The starting design is a 113-residue nanobody directed at a cold shock domain-containing protein from Actinocrinis, and modelling finds no settled way for it to sit on that target. Every structure and binding effect described here is computed rather than measured.

Target sequence: MSTTGTVKWFNGSKHYGFIAPDGGGRDVFVHRSALRHSGLAELQDGARVSFDLTQDAEHAFAANLVLLEAQADTKAPAETEAQAETGAHANV

Starting nanobody: QVQLQESGGGLVQPGGSLRLSCAASGTSEFSPIMGWYRQAPGKERELVASIYVDDFTKYAESVEGRFTISRDNVKNTLYLQMNSLKPEDTAMYYCRDIFGSSWGQGTQVTVSS

Backbone model:
């Protein structure tokens, strides 16, 4: 069952970020490996996404992520730029 | 490859405290999910505590309220503060890069009168 949400932030230099799920609750961790099937290298803040929750015995995170309608990322460029998580660029 | 080196184990009396450290080296990328596991003789390794890059933490029920996981992003070091230790906490404790699936060599904790 797919879960939907909004990308809270994604650090392209560290290759991970968090998604705020539509149903509420804890932010969902996402790594670049979840983007592999969508052909994406990174995510824009505010992007609308659908994803599966993978679960190992103790940890769940996003998998098989796809963008919901591609135009969401054009709506908030300043916040995307403010995510300059390139500042978390410690030695990539 | 990330390299993980634990320290801080030892022999301690019931009710005592220890702080374990795990220094991560060999990469500039610090794992977004790190944790401590333990393995008592004859048992499977089990999760003790984990911490996400956003400081969300999880604990095994048996240690909740007594153990605290933390990390220092400047030193690239993971910690486990262990208070109110009990004999059943006796085990080899391992640091793990959970997302990258790397393990340290382990540090022994023994709780005995």
């Amino acid at each position: 069952m797919s879960t939907t949400g909004t990308v809270k932030w994604f650090n392209g230099s560290k290759h991970y970020g968090f998604i705020a799920p539509d149903g509420g609750g804890r932010d969902v961790f996402v790594h670049r490996s979840a983007l592999r099937h969508s052909g994406l290298a990174e995510l824009q803040d505010g992007a609308r996404v659908s994803f599966d929750l993978t679960q190992d015995a103790e940890h769940a995170f996003a998998a098989n992520l796809v963008l919901l309608e591609a135009q969401a990322d054009t709506k908030a460029p300043a916040e995307t730029e403010a995510q300059a998580e390139t500042g978390a660029h410690a030695n990539v | 490859q990330v390299q993980l080196q634990e320290s801080g184990g030892g022999l301690v009396q019931p009710g005592g405290s220890l702080r374990l450290s795990c220094a991560a080296s060999g990469t500039s990328e610090f794992s977004p999910i790190m944790g401590w596991y333990r393995q008592a003789p004859g048992k499977e390794r089990e999760l003790v505590a984990s911490i996400y890059v956003d400081d969300f933490t999880k604990y095994a029920e048996s240690v909740e309220g007594r153990f605290t996981i933390s990390r220092d992003n400047v030193k690239n070091t993971l910690y486990l503060q262990m208070n109110s230790l009990k004999p059943e906490d006796t085990a080899m404790y391992y640091c793990r890069d959970i997302f990258g699936s790397s393990w340290g060599q382990g540090t022994q904790v023994t709780v005995s009168s």

Residues are numbered sequentially along each chain, not by an antibody scheme. All substitutions are in the binder. Each mutant is built on and compared with the reference, the best design so far.

## Mutant 1

Following p.Ser50Asn/p.Ile98Val, the binder is predicted to bind less tightly. CDR2 gains an amide and CDR3 loses a methyl group. Neither design has a reliable pose, so contacts offer no explanation.

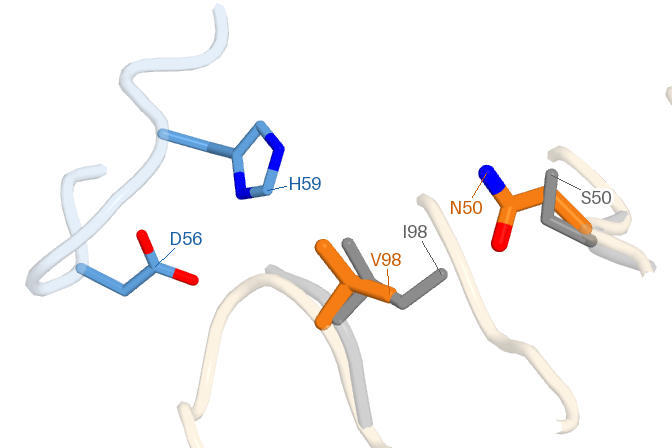
Substitutions p.Ser50Asn/p.Ile98Val near target Asp56 and His59, with old side chains gray, new ones orange and target residues blue. In every panel, a dashed line is a polar contact in that particular model; the discussion ignores those that don't recur across predictions.

## Mutant 2

The p.Ser28Lys/p.Tyr52Glu mutant performs worse than the reference in the predictions. It adds a positive charge to CDR1 and trades a CDR2 ring for an acid. Its placement remains uncertain.

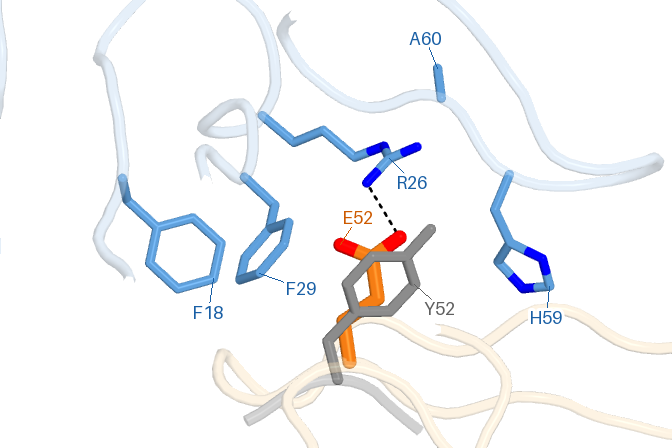
Substitution p.Tyr52Glu with target Phe18, Arg26, Phe29 and His59.

## Mutant 3

Introducing p.Ile33Glu/p.Asp54Ser impairs predicted binding. A hydrophobic CDR1 residue becomes charged, while CDR2 loses a charge. Again there is no dependable interface to interpret.

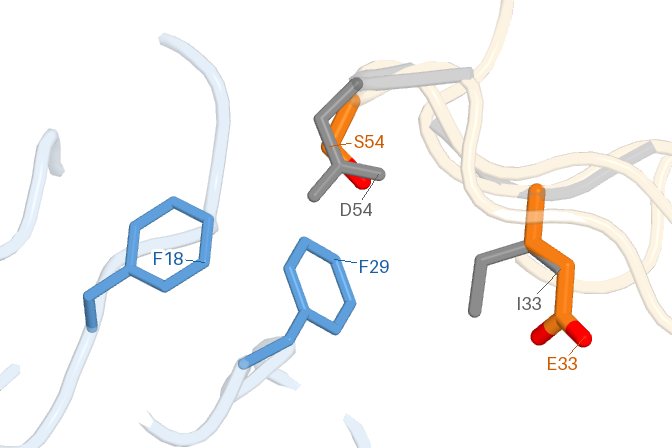
Substitutions p.Ile33Glu/p.Asp54Ser with target Phe18 and Phe29.

## Mutant 4

Applied to this binder, p.Lys58Gly/p.Phe99Leu is predicted to be detrimental. CDR2 loses a long basic side chain, and a CDR3 ring becomes a branched aliphatic group. The pose stays unresolved, and the starting design remains the reference.

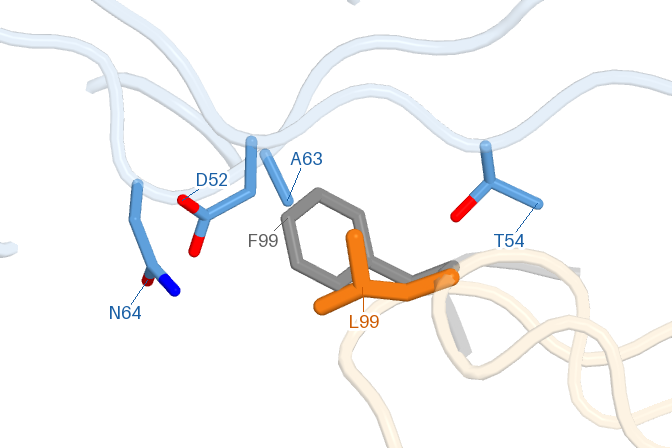
Substitution p.Phe99Leu with target Asp52, Thr54, Ala63 and Asn64.

## Mutant 5

The p.Val53Thr/p.Phe99Met mutant is expected to be better able to bind, and it becomes the reference. A defined pose now appears. In CDR2, Thr53 rests against target Tyr16, while Met99 in CDR3 meets target Phe29 and Phe61.

Such exposed aromatic rings are typical of the surface that cold shock domains use to bind nucleic acids. Methionine is unbranched and flexible, which may let it adapt to two rings at once. Threonine keeps roughly the shape of valine while adding a hydroxyl. Either substitution, or both, could account for the gain.

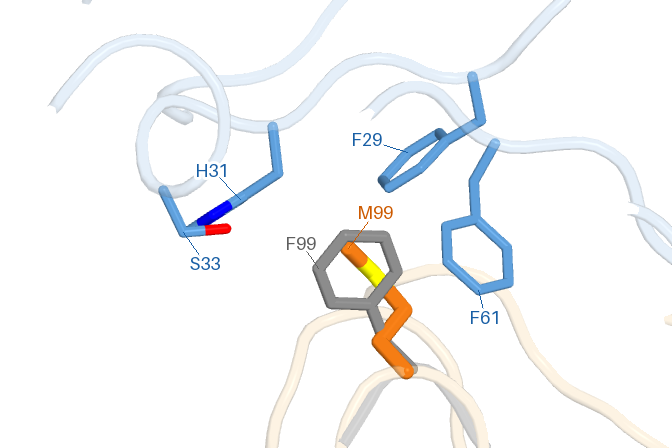
Substitution p.Phe99Met with target Phe29, His31 and Phe61.

## Mutant 6

Following p.Pro32Glu/p.Phe56Tyr, predicted binding is much weaker and the pose becomes uncertain. In the reference, Pro32 of CDR1 lies against target Phe29 and His31, and Phe56 of CDR2 only grazes target Tyr16 and Phe18. Proline both stiffens a loop and fits well against aromatic faces, so a flexible acid may be a poor replacement.

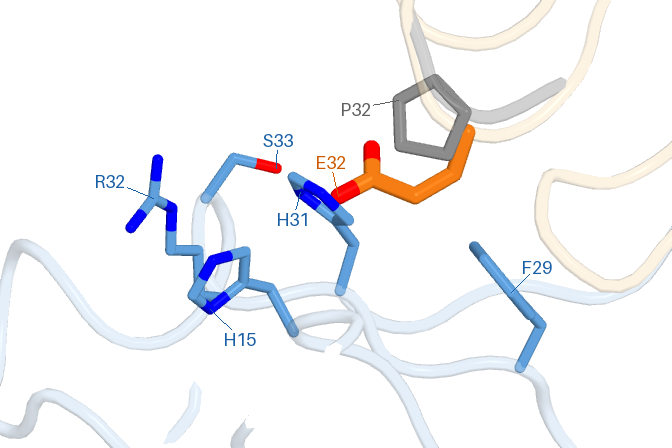
Substitution p.Pro32Glu, overlaid on the reference pose, with target Phe29, His31 and Arg32.

## Mutant 7

In the predictions, p.Lys58Val/p.Ile98Arg performs far worse than the reference, with no stable placement. Binder Lys58 sits close to the like charge of target Arg26, but also hydrogen-bonds to the backbone of target Glu58. Valine removes both interactions. Meanwhile, a long, charged arginine may fit badly where Ile98 contacts target His59.

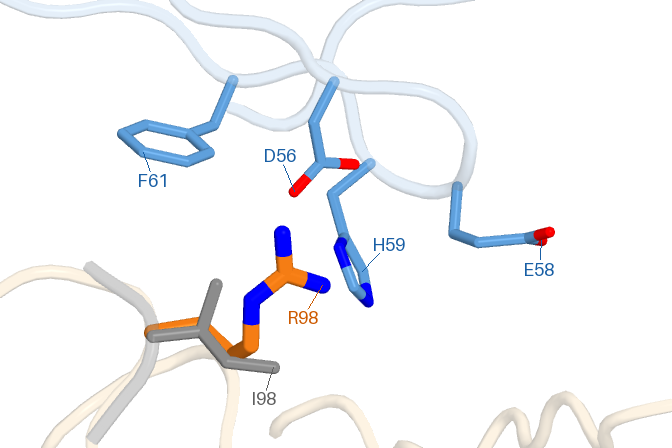
Substitution p.Ile98Arg, overlaid on the reference pose, with target Asp56, Glu58, His59 and Phe61.

## Mutant 8

Introducing p.Ile33Leu/p.Ser50Arg severely impairs predicted binding and leaves the pose unresolved. Reference Ile33 nestles against target Phe29 and Phe61, while Ser50 touches and hydrogen-bonds to target His59. Leucine branches at a different carbon and arginine is far larger than serine, so either could spoil a close fit.

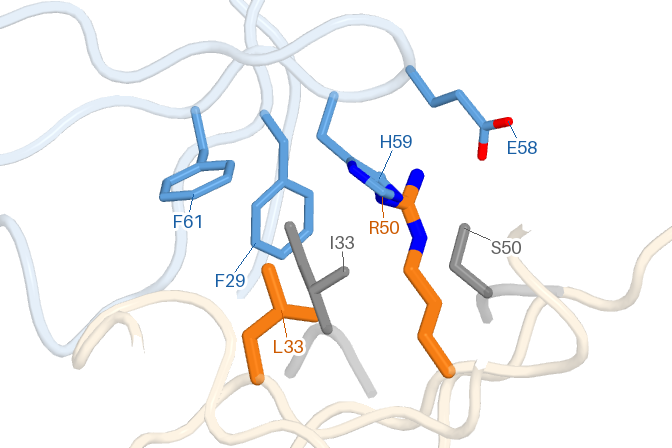
Substitutions p.Ile33Leu/p.Ser50Arg with target Phe29, Glu58, His59 and Phe61.

## Mutant 9

Applied to the reference, p.Ser50Asn/p.Tyr52Trp is predicted to be highly detrimental, and no reliable pose survives. Both original residues contact target His59, and Tyr52 also reaches target Phe29. Tryptophan may crowd this spot, or asparagine may fail to reproduce the serine's hydrogen bond.

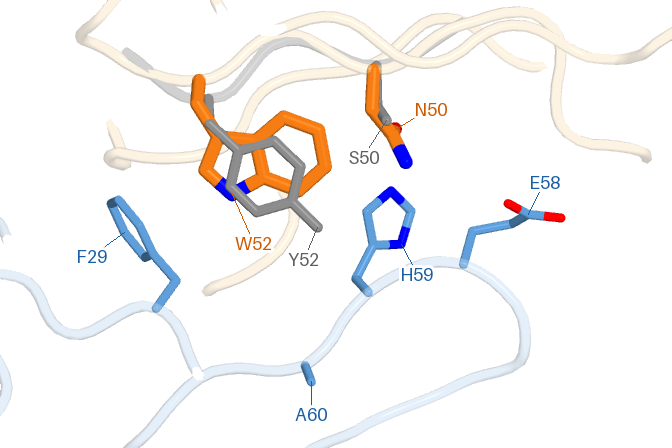
Substitutions p.Ser50Asn/p.Tyr52Trp, overlaid on the reference pose, with target Phe29, Glu58 and His59.

## Mutant 10

The p.Phe56Leu/p.Ile98Val mutant is expected to bind better, and both substitutions are carried forward. Leu56 makes solid contact with target Phe18, which the larger ring only brushed, suggesting a better match in shape. Val98 keeps isoleucine's contact with target His59.

The gain comes even though Tyr52 leaves target His59 and Lys58 loses its hydrogen bond. Val98 also featured in mutant 1, so its value may depend on the surrounding residues.

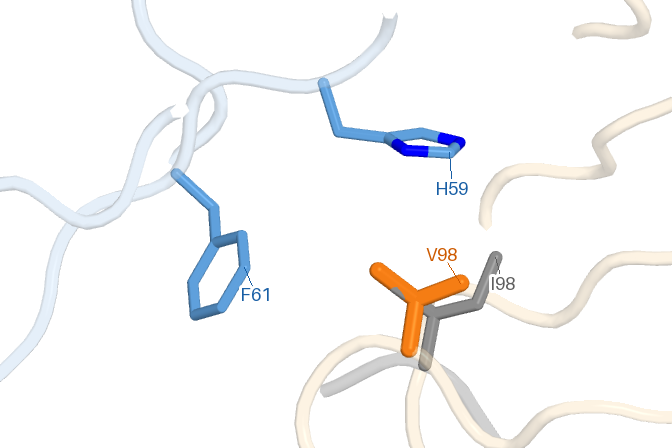
Substitution p.Ile98Val with target His59 and Phe61.

## Mutant 11

Following p.Tyr52Phe/p.Arg96Glu, the binder is predicted to bind less tightly. Arg96 in CDR3 forms a salt bridge with target Asp56, and glutamate puts two negative charges together instead. This is the likeliest cause, although Met99 also slips off target Phe29. Phe52 retains the contact with target Phe29, and both it and Ser50 gain packing against target His59, without making up the loss.

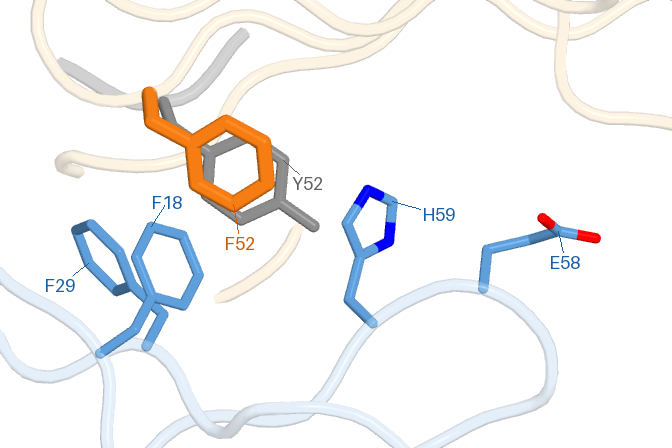
Substitution p.Tyr52Phe with target Phe18, Phe29, Glu58 and His59.

## Mutant 12

The p.Pro32Thr/p.Ile33Tyr mutant performs far worse in the predictions and cannot be placed reliably. The original CDR1 pair covers target Phe29, His31 and Phe61. Threonine frees the backbone and tyrosine adds bulk, and either may disturb that coverage.

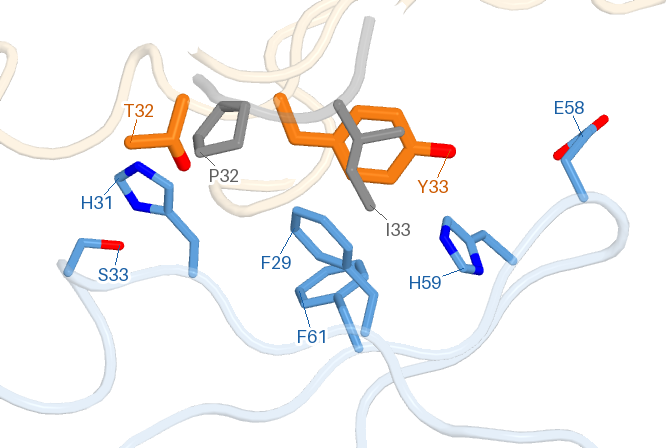
Substitutions p.Pro32Thr/p.Ile33Tyr with target Phe29, His31, His59 and Phe61.

## Mutant 13

Introducing p.Ile33Val/p.Leu56Phe greatly impairs predicted binding. Val33, one carbon smaller, loses target Phe29 and only skims target His59 and Phe61. Neighbouring Pro32 also leaves target Phe29.

Phe56 keeps leucine's contact with target Phe18, Val98 gains target Phe61, and Lys58 recovers its backbone hydrogen bond. These contacts do not compensate, which suggests that the hold of CDR1 on target Phe29 matters more.

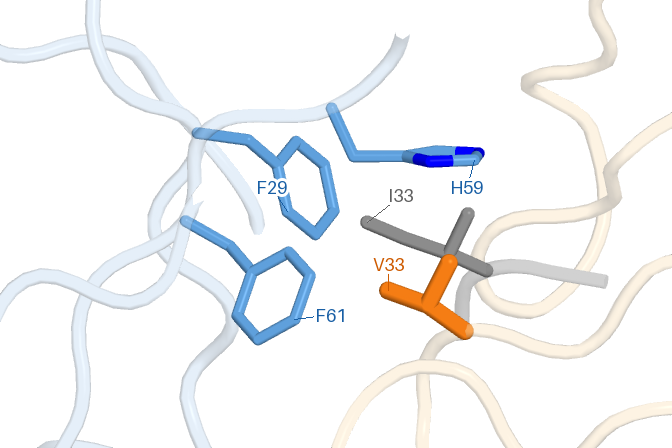
Substitution p.Ile33Val with target Phe29, His59 and Phe61.

## Mutant 14

Applied to this binder, p.Ser50Phe/p.Leu56Ala is predicted to be strongly detrimental, leaving its placement in doubt. Phenylalanine cannot supply serine's hydrogen bond to target His59, and alanine is probably too short to reach target Phe18 as leucine does.

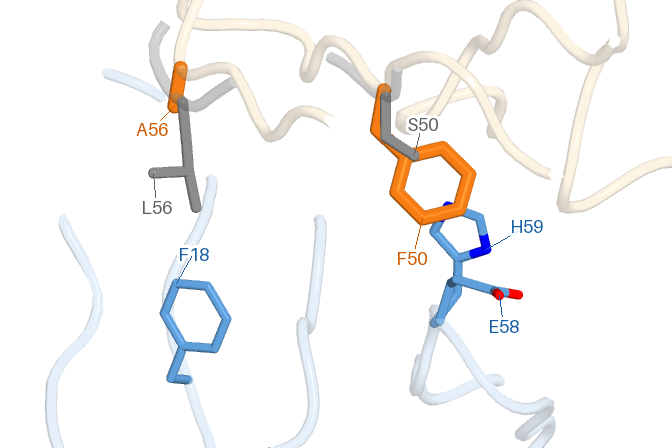
Substitutions p.Ser50Phe/p.Leu56Ala, overlaid on the reference pose, with target Phe18, Glu58 and His59.

## Mutant 15

The p.Pro32Ser/p.Tyr52Glu mutant is expected to be much less able to bind, and it has no settled pose. Both original rings lean on target Phe29, and the proline on target His31 too. Polar replacements probably offer too little hydrophobic surface.

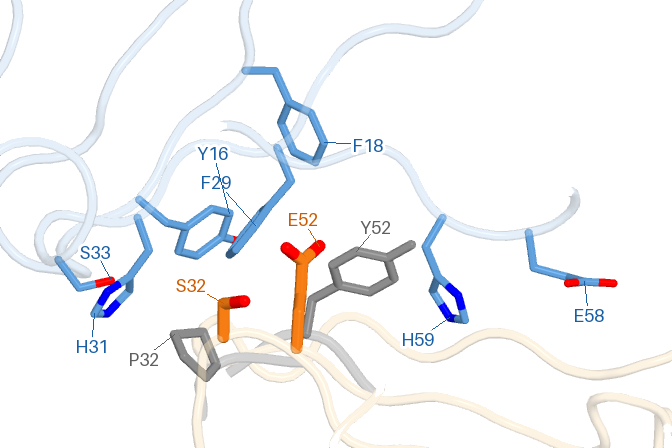
Substitutions p.Pro32Ser/p.Tyr52Glu, overlaid on the reference pose, with target Phe18, Phe29, His31 and His59.

## Mutant 16

Following p.Ile33Leu/p.Asp55Gly, predicted binding is far weaker and the pose is lost. Reference Asp55 in CDR2 forms a salt bridge with target Lys14 and a hydrogen bond with target Tyr16, and a glycine has no side chain for either. Leucine again replaces the isoleucine beside target Phe29 and Phe61, so the cause cannot be assigned to one position.

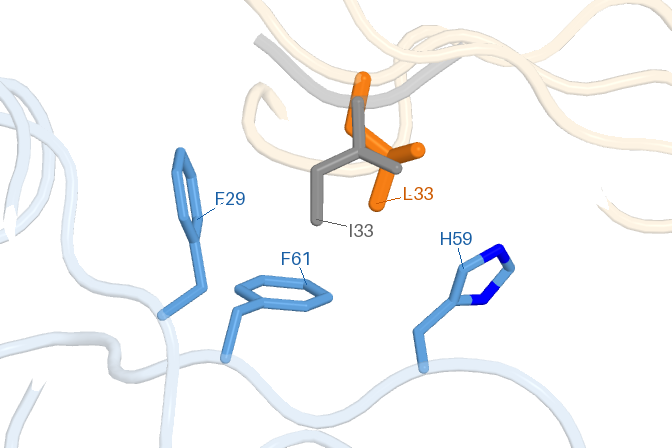
Substitution p.Ile33Leu with target Phe29, His59 and Phe61.

## Mutant 17

In the predictions, p.Glu29Pro/p.Ser50Asp performs better than the reference and replaces it. Asp50 keeps serine's hydrogen bond to target His59 and adds packing against the ring. A carboxylate is a strong acceptor for histidine, which may explain why mutants with the similarly sized asparagine fared differently. Elsewhere, Asp55 gains packing against target Tyr16, while framework Leu47 leaves target His59.

Binder position 29 in CDR1 has no lasting target contact as either glutamate or proline. Any contribution it makes is presumably indirect, perhaps by stiffening the loop.

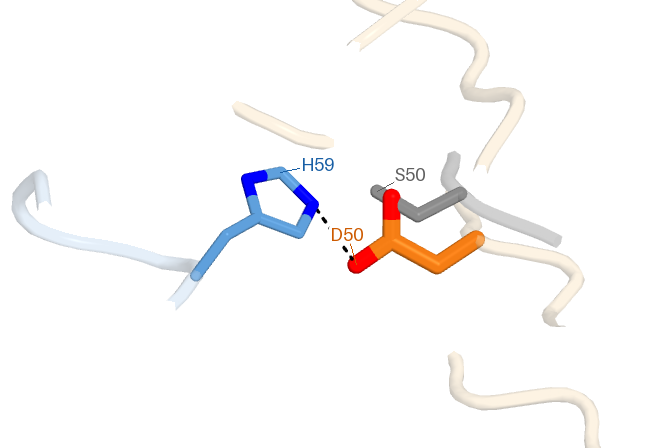
Substitution p.Ser50Asp with target His59.

## Mutant 18

Introducing p.Pro32Leu/p.Asp54Ala sharply impairs predicted binding. Leu32 keeps proline's contact with target His31 but loses target Phe29. Met99 also leaves target Phe29, and Asp55 no longer packs against target Tyr16. Position 54 makes no persistent contact either way, so the proline is the stronger suspect. Hydrophobicity alone does not seem to replace it.

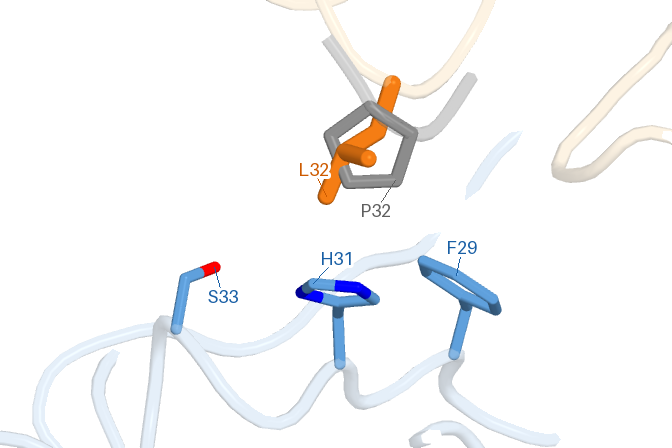
Substitution p.Pro32Leu with target Phe29, His31 and Ser33.

## The design and its target

The best design is mutant 17, which carries p.Glu29Pro/p.Ser50Asp/p.Val53Thr/p.Phe56Leu/p.Ile98Val/p.Phe99Met. It is predicted to bind far better than the starting design, although confidence in its interface is only moderate.

Final nanobody: QVQLQESGGGLVQPGGSLRLSCAASGTSPFSPIMGWYRQAPGKERELVADIYTDDLTKYAESVEGRFTISRDNVKNTLYLQMNSLKPEDTAMYYCRDVMGSSWGQGTQVTVSS

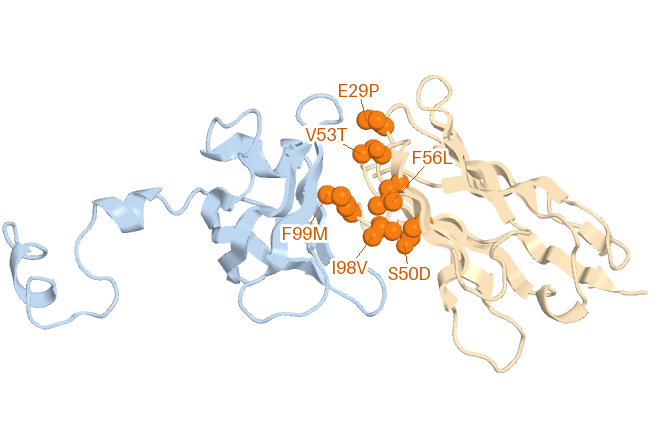
The final complex, with the target pale blue, the binder pale orange and side chains that differ from the start as orange spheres.

The predictions favor close-fitting cover for the aromatic rings on the target's strands. Target Phe29 is central, contacted by binder Pro32, Ile33, Tyr52 and Met99. Pro32 also reaches target His31, while Ile33 and Met99 share target Phe61. Medium-sized side chains suit the rest of this face, with Thr53 against target Tyr16 and Leu56 against target Phe18.

On the target's loops, the predictions favor complementary polar partners: binder Asp55 for target Lys14, Arg96 for target Asp56, and Asp50 for target His59. Small aliphatic groups complete the site, with Val98 against target His59 and Leu47 against target Glu58.

Because substitutions came in pairs, individual effects remain inferences. Even so, the predictions argue against replacing binder Pro32, Ile33 or Tyr52, since every mutant that did so fared worse, even with conservative changes. They also disfavor bulk at binder position 50, arginine at 98, alanine at 56, and giving up the salt bridges made by Asp55 and Arg96.